Fitting an antibody Fv to a Halobiforma PqqD family protein

The site on this target, a PqqD family protein from Halobiforma, mixes acidic, basic and hydrophobic side chains. Covering such a surface strips water from charged and polar groups, and a binder must repay that cost while matching the shape beneath it.

Target sequence: MSTHAPDAIPRRTADDWVERVVDGERRVTVHWTKTPRNRVDAFLFDLFGTDLDRELALDPVGTTVWRHCDGDHTVAEIASIVAETHDADRVEPVDETLAHFLLQLEERGLIEFEDG

Starting Fv: VH: EVQLQESGPSLVKPSQTLSLTCSVTGDSITRRARSWIRKFPGNKLEYMGYILPYGRAIYHPSLKSRISITRDTSKNQYYLQLNSVTTEDTATYYCASSLNEVWGAGTTVTVSS VL: DIVLTQSPATLSVTPGDSVSLSCRASQSVSDFLHWYQQKSHESPRLLIKYADQSVSGIPSRFSGSGSGTDFTLSINSVETEDFGMYFCQQTGSYPYTFGGGTKLEIK

The predicted pose of the binder on its target:
């Protein structure tokens, strides 16, 4: 399983997200419901009725990444799009950090990877 | 049941290369990002860098000129090399995986003449 | 680099007390903020990931909250095994950074 390789193809699994334009820049906010990890969490969620709604507000670079996690772009293509779309001084070393950002999204259940 | 264990020298002289090994059991090193983290005297932690599942390593900018993180998938080990050490590199070095969910026991390295 | 400022530096409590530990980021890290415990002579242990997500095997008395720049780790009914150092870490912006830590000690 070669997840996060340059030819890997990420796809959003979360459907509850919105995009706004703020000061001429796109900003995505992703919403999800917190998922129990084990029997204790499930019991506590059920017992207490805990507020499970969460949101992730992405900055402009993260928004560009999220928008292209559509099952049609490889990690390498997304890196190129980020580099073309954003000023160099606003972009972290995207080819150095993009895969780790996507790993974090996958761990949270917000994206999956497809074999090409 | 995933376990990580650091190994390497406890004493290194200034200007030498510090070389550490992380041995991983209970998981393939290619299933997760694997990292090196160090803790200085005084409880300051520094994320030194990581190696991705497909083998590319990413480094802290302040270390980029002298750090190398590599792996040997046949031995299920990954490695830290830190060149040109000074006494300021004295620290406890940890390997970690799965976005730092599992840590090794740590190995203390003293850089001294 | 994003600076994480933890407060207080030291927190002295009696077992059974409930406590809150603060971590403040110099700029937003969204919810890419994680909490670790390090007891004497042990390696760090992940307690909470992504601000408020529990970690398997961690007692339910540990909980996290916050987003953006202000984050809190809460410990309900501190037990004697909980004394030690607590660190926050951000993974929202490279390079990833840790806070300076809060020492939880017995009163």
């Amino acid at each position: 399983m070669s997840t996060h390789a340059p030819d890997a193809i990420p796809r959003r699994t979360a459907d509850d997200w919105v995009e706004r334009v703020v000061d001429g820049e796109r900003r995505v906010t992703v919403h999800w419901t917190k998922t129990p990890r084990n029997r204790v969490d499930a019991f506590l969620f059920d017992l207490f009725g805990t507020d499970l709604d969460r949101e992730l507000a992405l900055d402009p670079v993260g928004t560009t990444v999220w928008r292209h996690c559509d099952g049609d772009h490889t990690v390498a293509e997304i890196a190129s799009i980020v580099a073309e779309t954003h000023d160099a001084d606003r972009v972290e070393p995207v080819d150095e950090t993009l895969a780790h950002f996507l790993l974090q999204l996958e761990e949270r259940g917000l994206i999956e990877f497809e074999d090409g | 049941e995933v376990q990580l264990q650091e190994s390497g020298p406890s004493l290194v002289k200034p200007s030498q290369t510090l070389s550490l090994t992380c041995s991983v059991t209970g998981d393939s090193i290619t299933r997760r990002a694997r990292s090196w983290i160090r803790k200085f005297p005084g409880n300051k932690l520094e994320y030194m860098g990581y190696i991705l599942p497909y083998g590319r390593a990413i480094y802290h900018p302040s270390l980029k000129s002298r750090i190398s993180i590599t792996r040997d998938t046949s031995k299920n080990q990954y490695y830290l090399q830190l060149n040109s050490v000074t006494t300021e590199d004295t620290a406890t070095y940890y390997c970690a995986s799965s976005l730092n969910e599992v840590w090794g026991a740590g190995t203390t390295v003293t850089v001294s003449s | 680099d994003i600076v994480l400022t933890q407060s207080p530096a030291t927190l002295s409590v009696t077992p059974g007390d409930s406590v809150s530990l603060s971590c403040r980021a110099s700029q937003s890290v969204s919810d890419f903020l994680h909490w670790y415990q390090q007891k004497s002579h042990e390696s760090p242990r992940l307690l909470i990931k992504y601000a408020d997500q529990s970690v398997s095997g961690i007692p339910s008395r540990f909980s996290g909250s916050g987003s953006g720049t202000d984050f809190t780790l809460s410990i309900n009914s501190v037990e004697t095994e909980d004394f030690g150092m607590y660190f926050c870490q951000q993974t929202g912006s490279y390079p990833y950074t840790f806070g300076g830590g809060t020492k939880l000690e017995i009163k």

All structures and binding changes here are computed, and none has been checked by experiment. Numbering runs sequentially along each chain, not by an antibody scheme. Binder residues carry VH or VL, and unprefixed residues belong to the target. Each variant is built on and compared with the baseline, the best design so far.

1. Problem: Do VH p.Tyr54Phe and VL p.Phe32Gly give better affinity than the starting design has? Solution: No, predicted affinity is far poorer. In the baseline, VH Tyr54 lies against His4, Ala5 and Pro6, and VL Phe32 against Leu56, Phe101 and Gln104. The variant cannot be placed reliably on the target. Glycine plausibly leaves a hydrophobic gap, although the lost tyrosine hydroxyl may also matter.

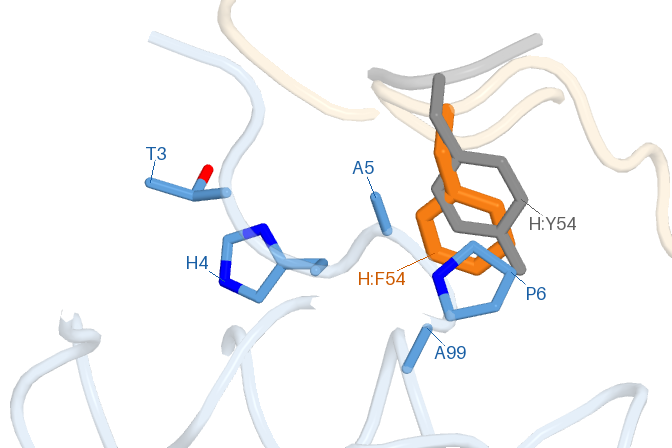
VH p.Tyr54Phe is overlaid on the baseline pose, with the old side chain gray, the new one orange, and target residues including His4, Ala5 and Pro6 blue. Here and below, any dashes link polar atoms that lie close in one sampled model; the text goes by what most predictions agree on, which may be fewer bonds.

2. Problem: With VH p.Arg56Leu and VH p.Glu101Asp, would the binder hold on more firmly? Solution: No, it is predicted to hold about as firmly, and the baseline stays. VH Arg56 gives up its salt bridge, backbone hydrogen bond and packing with Asp95, while shortening VH Glu101 removes a close approach to the like-charged Glu107. The loss and the relief may cancel, or both may be small.

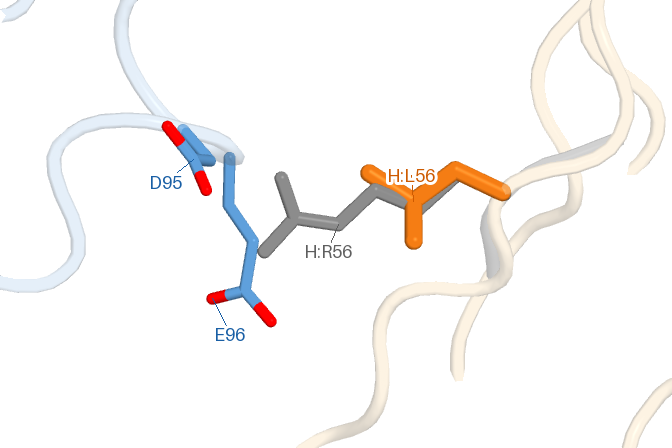
VH p.Arg56Leu is shown beside Asp95 and Glu96.

3. Problem: Do VH p.Leu99Ile and VL p.Phe32Tyr do anything to binding at all? Solution: Yes, they greatly weaken predicted binding. VH Leu99 rests on His100, Gln104 and Glu107 in the baseline, and VL Phe32 meets the nonpolar Leu56 and Phe101. No dependable complex emerges, so a poor fit of the relocated branch or the added hydroxyl is only a guess.

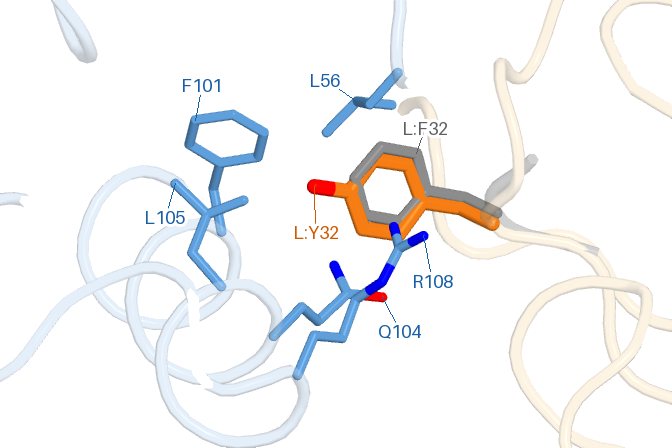
VL p.Phe32Tyr is overlaid on the baseline pose near Leu56, Phe101 and Gln104.

4. Problem: Do VH p.Leu99Phe and VL p.Tyr96Arg improve affinity? Solution: No, computed affinity is much poorer, and the variant's placement is uncertain. The swaps enlarge VH Leu99 where it meets the target helix and put a positive charge where VL Tyr96 touches and hydrogen-bonds to His100. Either could disturb the fit around that histidine.

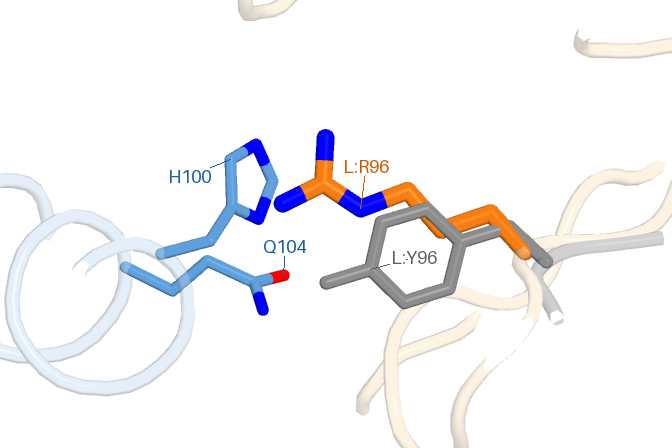
VL p.Tyr96Arg is overlaid on the baseline pose beside His100 and Gln104.

5. Problem: Would VH p.Ile58Leu with VL p.Gln53Glu give a firmer hold? Solution: Yes, the predicted hold is firmer, and both swaps enter the baseline. VL Gln53 has no lasting partner, whereas glutamate forms a salt bridge with Arg108. VH Leu58 sits against Glu96, as isoleucine does. Elsewhere, VH Pro53 reaches His4, VH Leu99 leaves His100, and VH Arg56 loses its hydrogen bond to the Asp95 backbone. The new charge pair is a plausible contributor, but neither swap is tested alone.

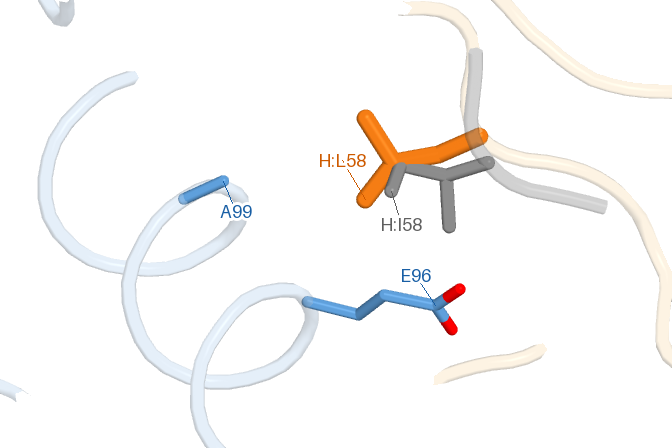
VH p.Ile58Leu is shown with Glu96 and Ala99.

6. Problem: Do VL p.Glu53Met and VL p.Ser54Lys affect binding? Solution: Yes, they weaken it sharply in the prediction, which yields no trustworthy complex. Methionine cannot keep the salt bridge to Arg108, and lysine brings positive charge where VL Ser54 hydrogen-bonds to Arg37. A more positive loop probably suits these arginines poorly.

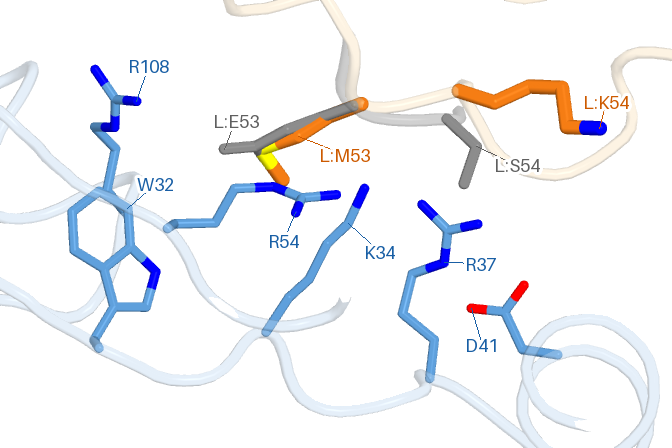
VL p.Glu53Met and VL p.Ser54Lys appear with Lys34, Arg37, Arg54 and Arg108.

7. Problem: Do VL p.Asp31Pro and VL p.Ser54Asn give better affinity than the baseline has? Solution: No, modelled affinity is far poorer. The salt bridge from VL Asp31 to Arg108 disappears, and proline only grazes Arg54. VL Asn54 leans on Arg37 in place of serine's hydrogen bond. The binder shifts, gaining contacts with Leu103 and Glu106 while losing packing on His4 and Pro6, which suggests that changes in VL can unseat VH too.

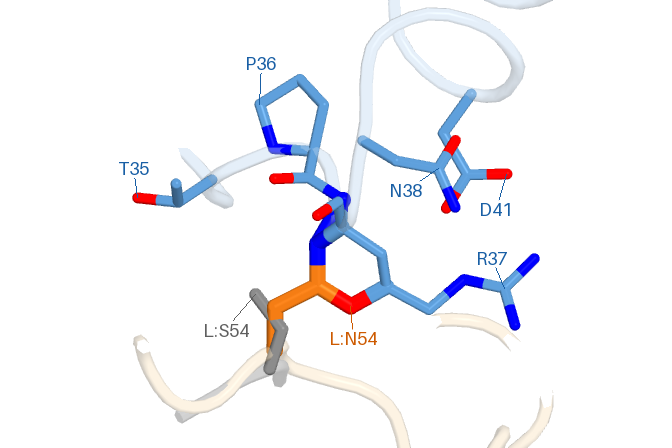
VL p.Ser54Asn appears near Pro36, Arg37 and Asn38, with the old binder overlaid on the new pose.

8. Problem: Would the binder grip more firmly with VL p.Phe32Leu and VL p.Tyr50Asn? Solution: No, its predicted grip is much weaker. In the baseline, VL Phe32 covers Leu56 and Gln104, while VL Tyr50 lies along Arg108 and hydrogen-bonds to Glu107. Smaller side chains may fail to fill the space these rings occupy, though no reliable structure is available to show it.

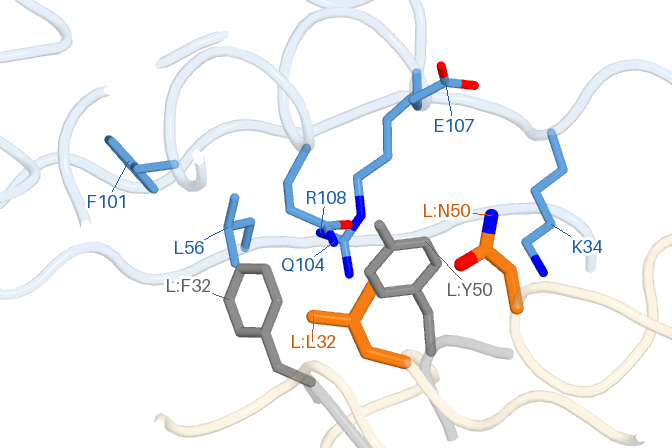
VL p.Phe32Leu and VL p.Tyr50Asn are drawn with Leu56, Gln104, Glu107 and Arg108.

9. Problem: Do VH p.Leu52Arg and VH p.Leu58Phe change binding at all? Solution: Yes, computed binding weakens greatly, with no convincing bound arrangement. In the baseline, VH Leu52 just brushes Ala99 and VH Leu58 rests on Glu96. Both replacements are larger, so crowding against the helix is a possible cause.

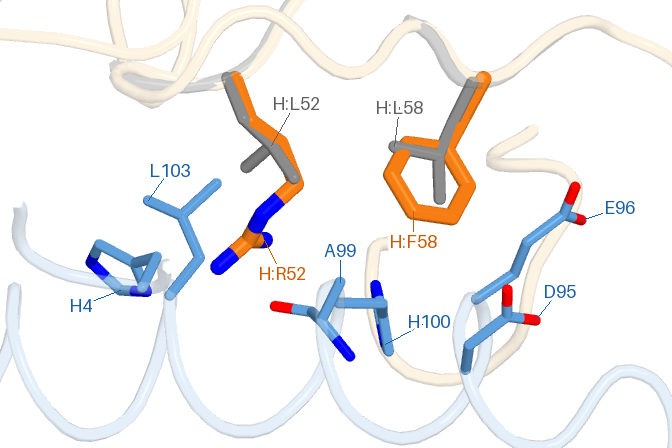
VH p.Leu52Arg and VH p.Leu58Phe are overlaid on the baseline pose near Glu96, Ala99 and Leu103.

10. Problem: Is affinity better with VL p.Tyr50Leu and VL p.Tyr96Asp? Solution: No, it is predicted to be far poorer. VL Tyr50 engages Glu107 and Arg108, and VL Tyr96 engages His100, each through packing and hydrogen bonding. Losing both rings may cost too much, or the new side chains may fit badly. The variant's contacts are too uncertain to tell.

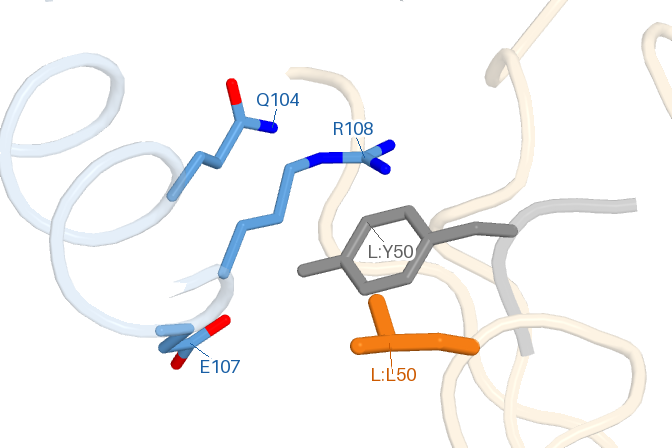
VL p.Tyr50Leu is shown with Gln104, Glu107 and Arg108.

11. Problem: Would VL p.Tyr94Phe and VL p.Tyr96Thr make the binder hold more firmly? Solution: Yes, it holds more firmly in the model, and both swaps join the baseline. VL Tyr94 has no persistent contact at this stage, but phenylalanine settles against His100. VL Thr96 only skims that histidine, giving up tyrosine's packing and hydrogen bond, and VH Tyr50 now hydrogen-bonds to it. VH Arg56 regains the Asp95 backbone, VL Tyr50 trades its hydrogen bond to Glu107 for a backbone one with Arg54, and VH Leu99 loses packing on Glu107. The swaps together seem to arrange better partners around His100.

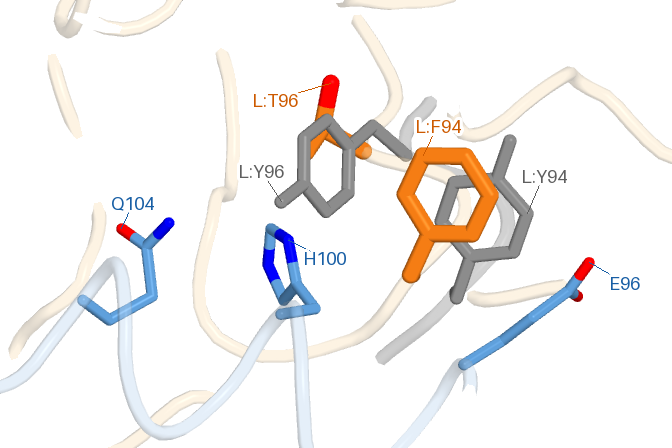
VL p.Tyr96Thr and VL p.Tyr94Phe appear with Glu96, His100 and Gln104.

12. Problem: Do VH p.Leu52Asn and VH p.Tyr54Leu make any difference? Solution: Yes, they weaken predicted binding. VH position 52 exchanges packing on Leu103 for a hydrogen bond to His4, and VH Leu54 keeps His4 and Ala5 but misses Pro6. VH Pro53 also leaves His4, and the VH Arg56 salt bridge to Asp95 goes. The new hydrogen bond apparently cannot repay these losses.

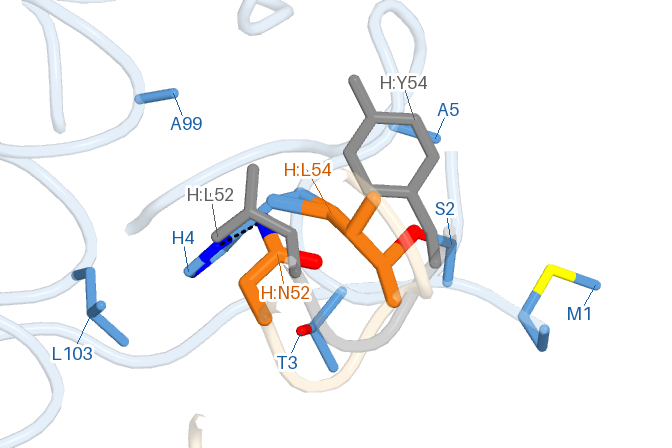
VH p.Tyr54Leu and VH p.Leu52Asn are drawn with His4, Ala5 and Leu103.

13. Problem: Do VH p.Leu58Glu and VH p.Ser98Leu raise affinity? Solution: No, expected affinity is far poorer. VH Leu58 lies against Glu96 and Ala99, and glutamate there sets a negative charge beside Glu96. VH Leu98 reaches Leu103 but forfeits serine's hydrogen bond to Glu107, which now has VH Glu101 close by. VH Tyr50 also loses its bond to His100. Repulsion between acids probably contributes.

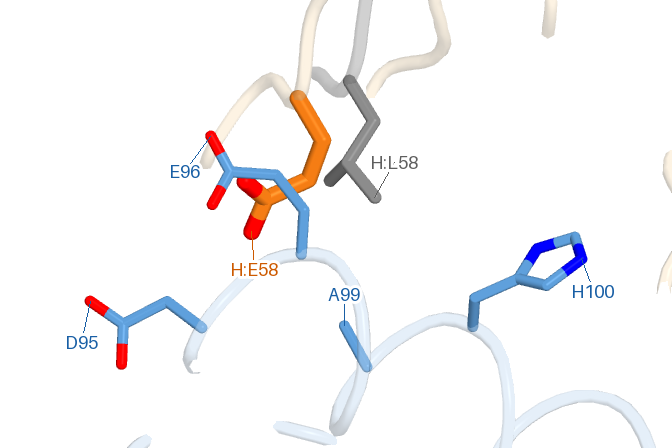
VH p.Leu58Glu is shown with Asp95, Glu96, Ala99 and His100.

14. Problem: With VH p.Ala33Trp and VH p.Tyr50Gln, would the hold be firmer? Solution: No, the computed hold is less firm. VH Trp33 touches Leu103, as alanine does, while VH Gln50 keeps the hydrogen bond to His100 but lacks tyrosine's packing on Leu103. The binder shifts, and VH Leu58 parts from Ala99. Added bulk at one position seems not to replace a ring at the other.

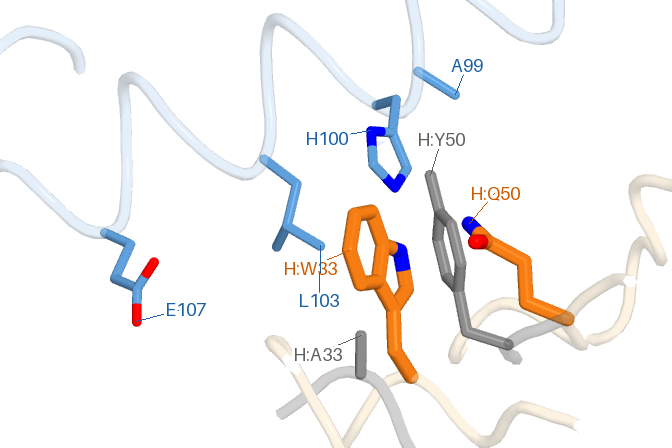
VH p.Tyr50Gln and VH p.Ala33Trp appear with Ala99, His100 and Leu103.

15. Problem: Do VL p.Glu53Gln and VL p.Phe94Tyr, both returns to starting residues, alter binding? Solution: Yes, they weaken it in the model. VL Glu53 forms salt bridges with Arg54 and Arg108 in this baseline, while glutamine scarcely reaches either. VL Tyr94 keeps the His100 contact and adds Glu96, but the VH Arg56 salt bridge to Asp95 is lost. This fits a role for negative charge at VL position 53 without isolating it.

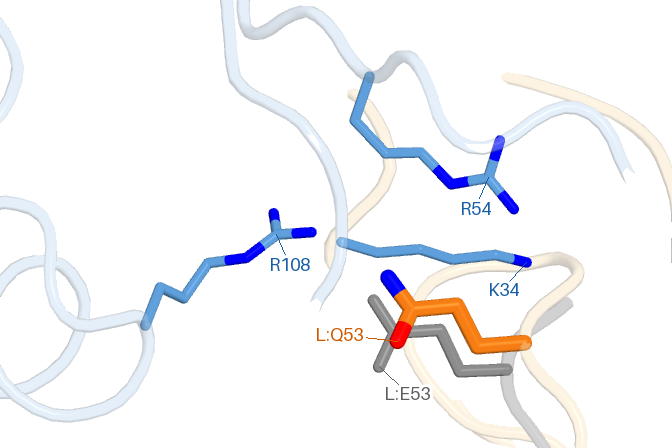
VL p.Glu53Gln is drawn with Lys34, Arg54 and Arg108.

16. Problem: Do VH p.Leu52Val and VH p.Leu99Ala give better affinity than the baseline has? Solution: No, predicted affinity is poorer. VH Val52 loses leucine's contact with Leu103, while VH position 99 only brushes Glu107 with either side chain. VH Pro53 slips off His4, and VH Arg56 loses its salt bridge. Shorter reach at VH position 52 may be responsible, though the alanine could contribute.

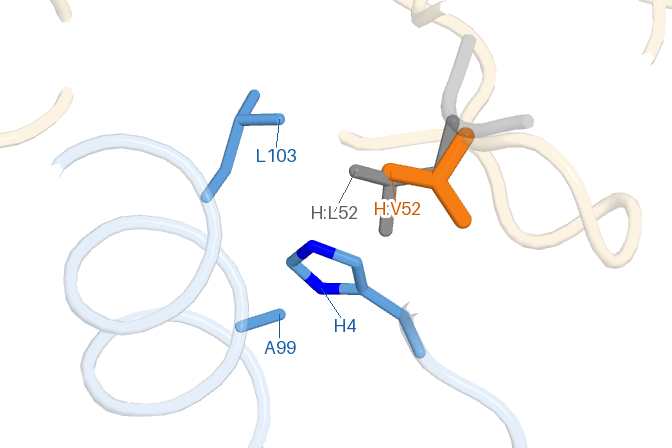
VH p.Leu52Val is shown with His4, Ala99 and Leu103.

The best design overall is variant 11, which carries VH p.Ile58Leu, VL p.Gln53Glu, VL p.Tyr94Phe and VL p.Tyr96Thr. It is predicted to bind far better than the starting Fv, with moderate confidence in its modelled interface.

Final Fv: VH: EVQLQESGPSLVKPSQTLSLTCSVTGDSITRRARSWIRKFPGNKLEYMGYILPYGRALYHPSLKSRISITRDTSKNQYYLQLNSVTTEDTATYYCASSLNEVWGAGTTVTVSS VL: DIVLTQSPATLSVTPGDSVSLSCRASQSVSDFLHWYQQKSHESPRLLIKYADESVSGIPSRFSGSGSGTDFTLSINSVETEDFGMYFCQQTGSFPTTFGGGTKLEIK

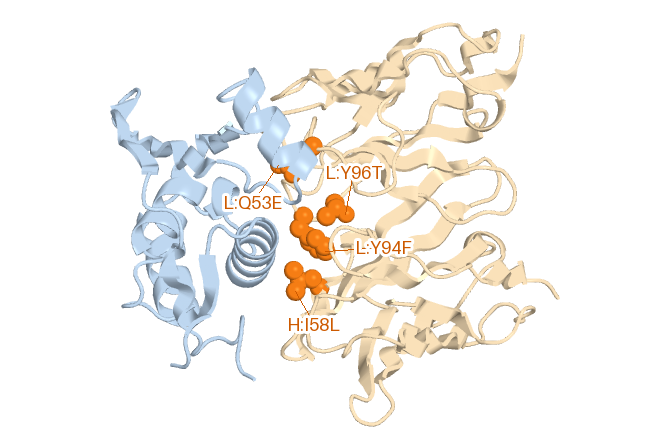
The whole final complex shows the target in pale blue, the binder in pale orange, and side chains that differ from the start as orange spheres.

Because every variant pairs its swaps, preferences at single positions remain inferences. The predictions favor acids at VL positions 31, 52 and 53, facing Arg54 and Arg108. Across the site, VH Arg56 and VH Lys64 meet Asp95 and Glu96, although one variant loses that arginine at little net predicted cost.

They also favor close packing by rings and leucines: VL Phe32 on Leu56 and Gln104, VL Tyr50 on Arg108, VH Tyr54 on His4 through Pro6, VH Leu52 on Leu103, and VH Leu58 on Glu96 and Ala99. Around His100, the preferred combination is VL Phe94, a small VL Thr96, and VH Tyr50, which offers a hydrogen bond while covering Leu103. Small hydroxyl side chains, VH Ser98 and VL Thr91, serve Glu107 and Gln104.

The predictions disfavor an acid beside Glu96, less negative charge facing the target's arginines, loss of the rings at VL positions 32 and 50 or VH positions 50 and 54, and bulkier replacements for the leucines at VH positions 52 and 58.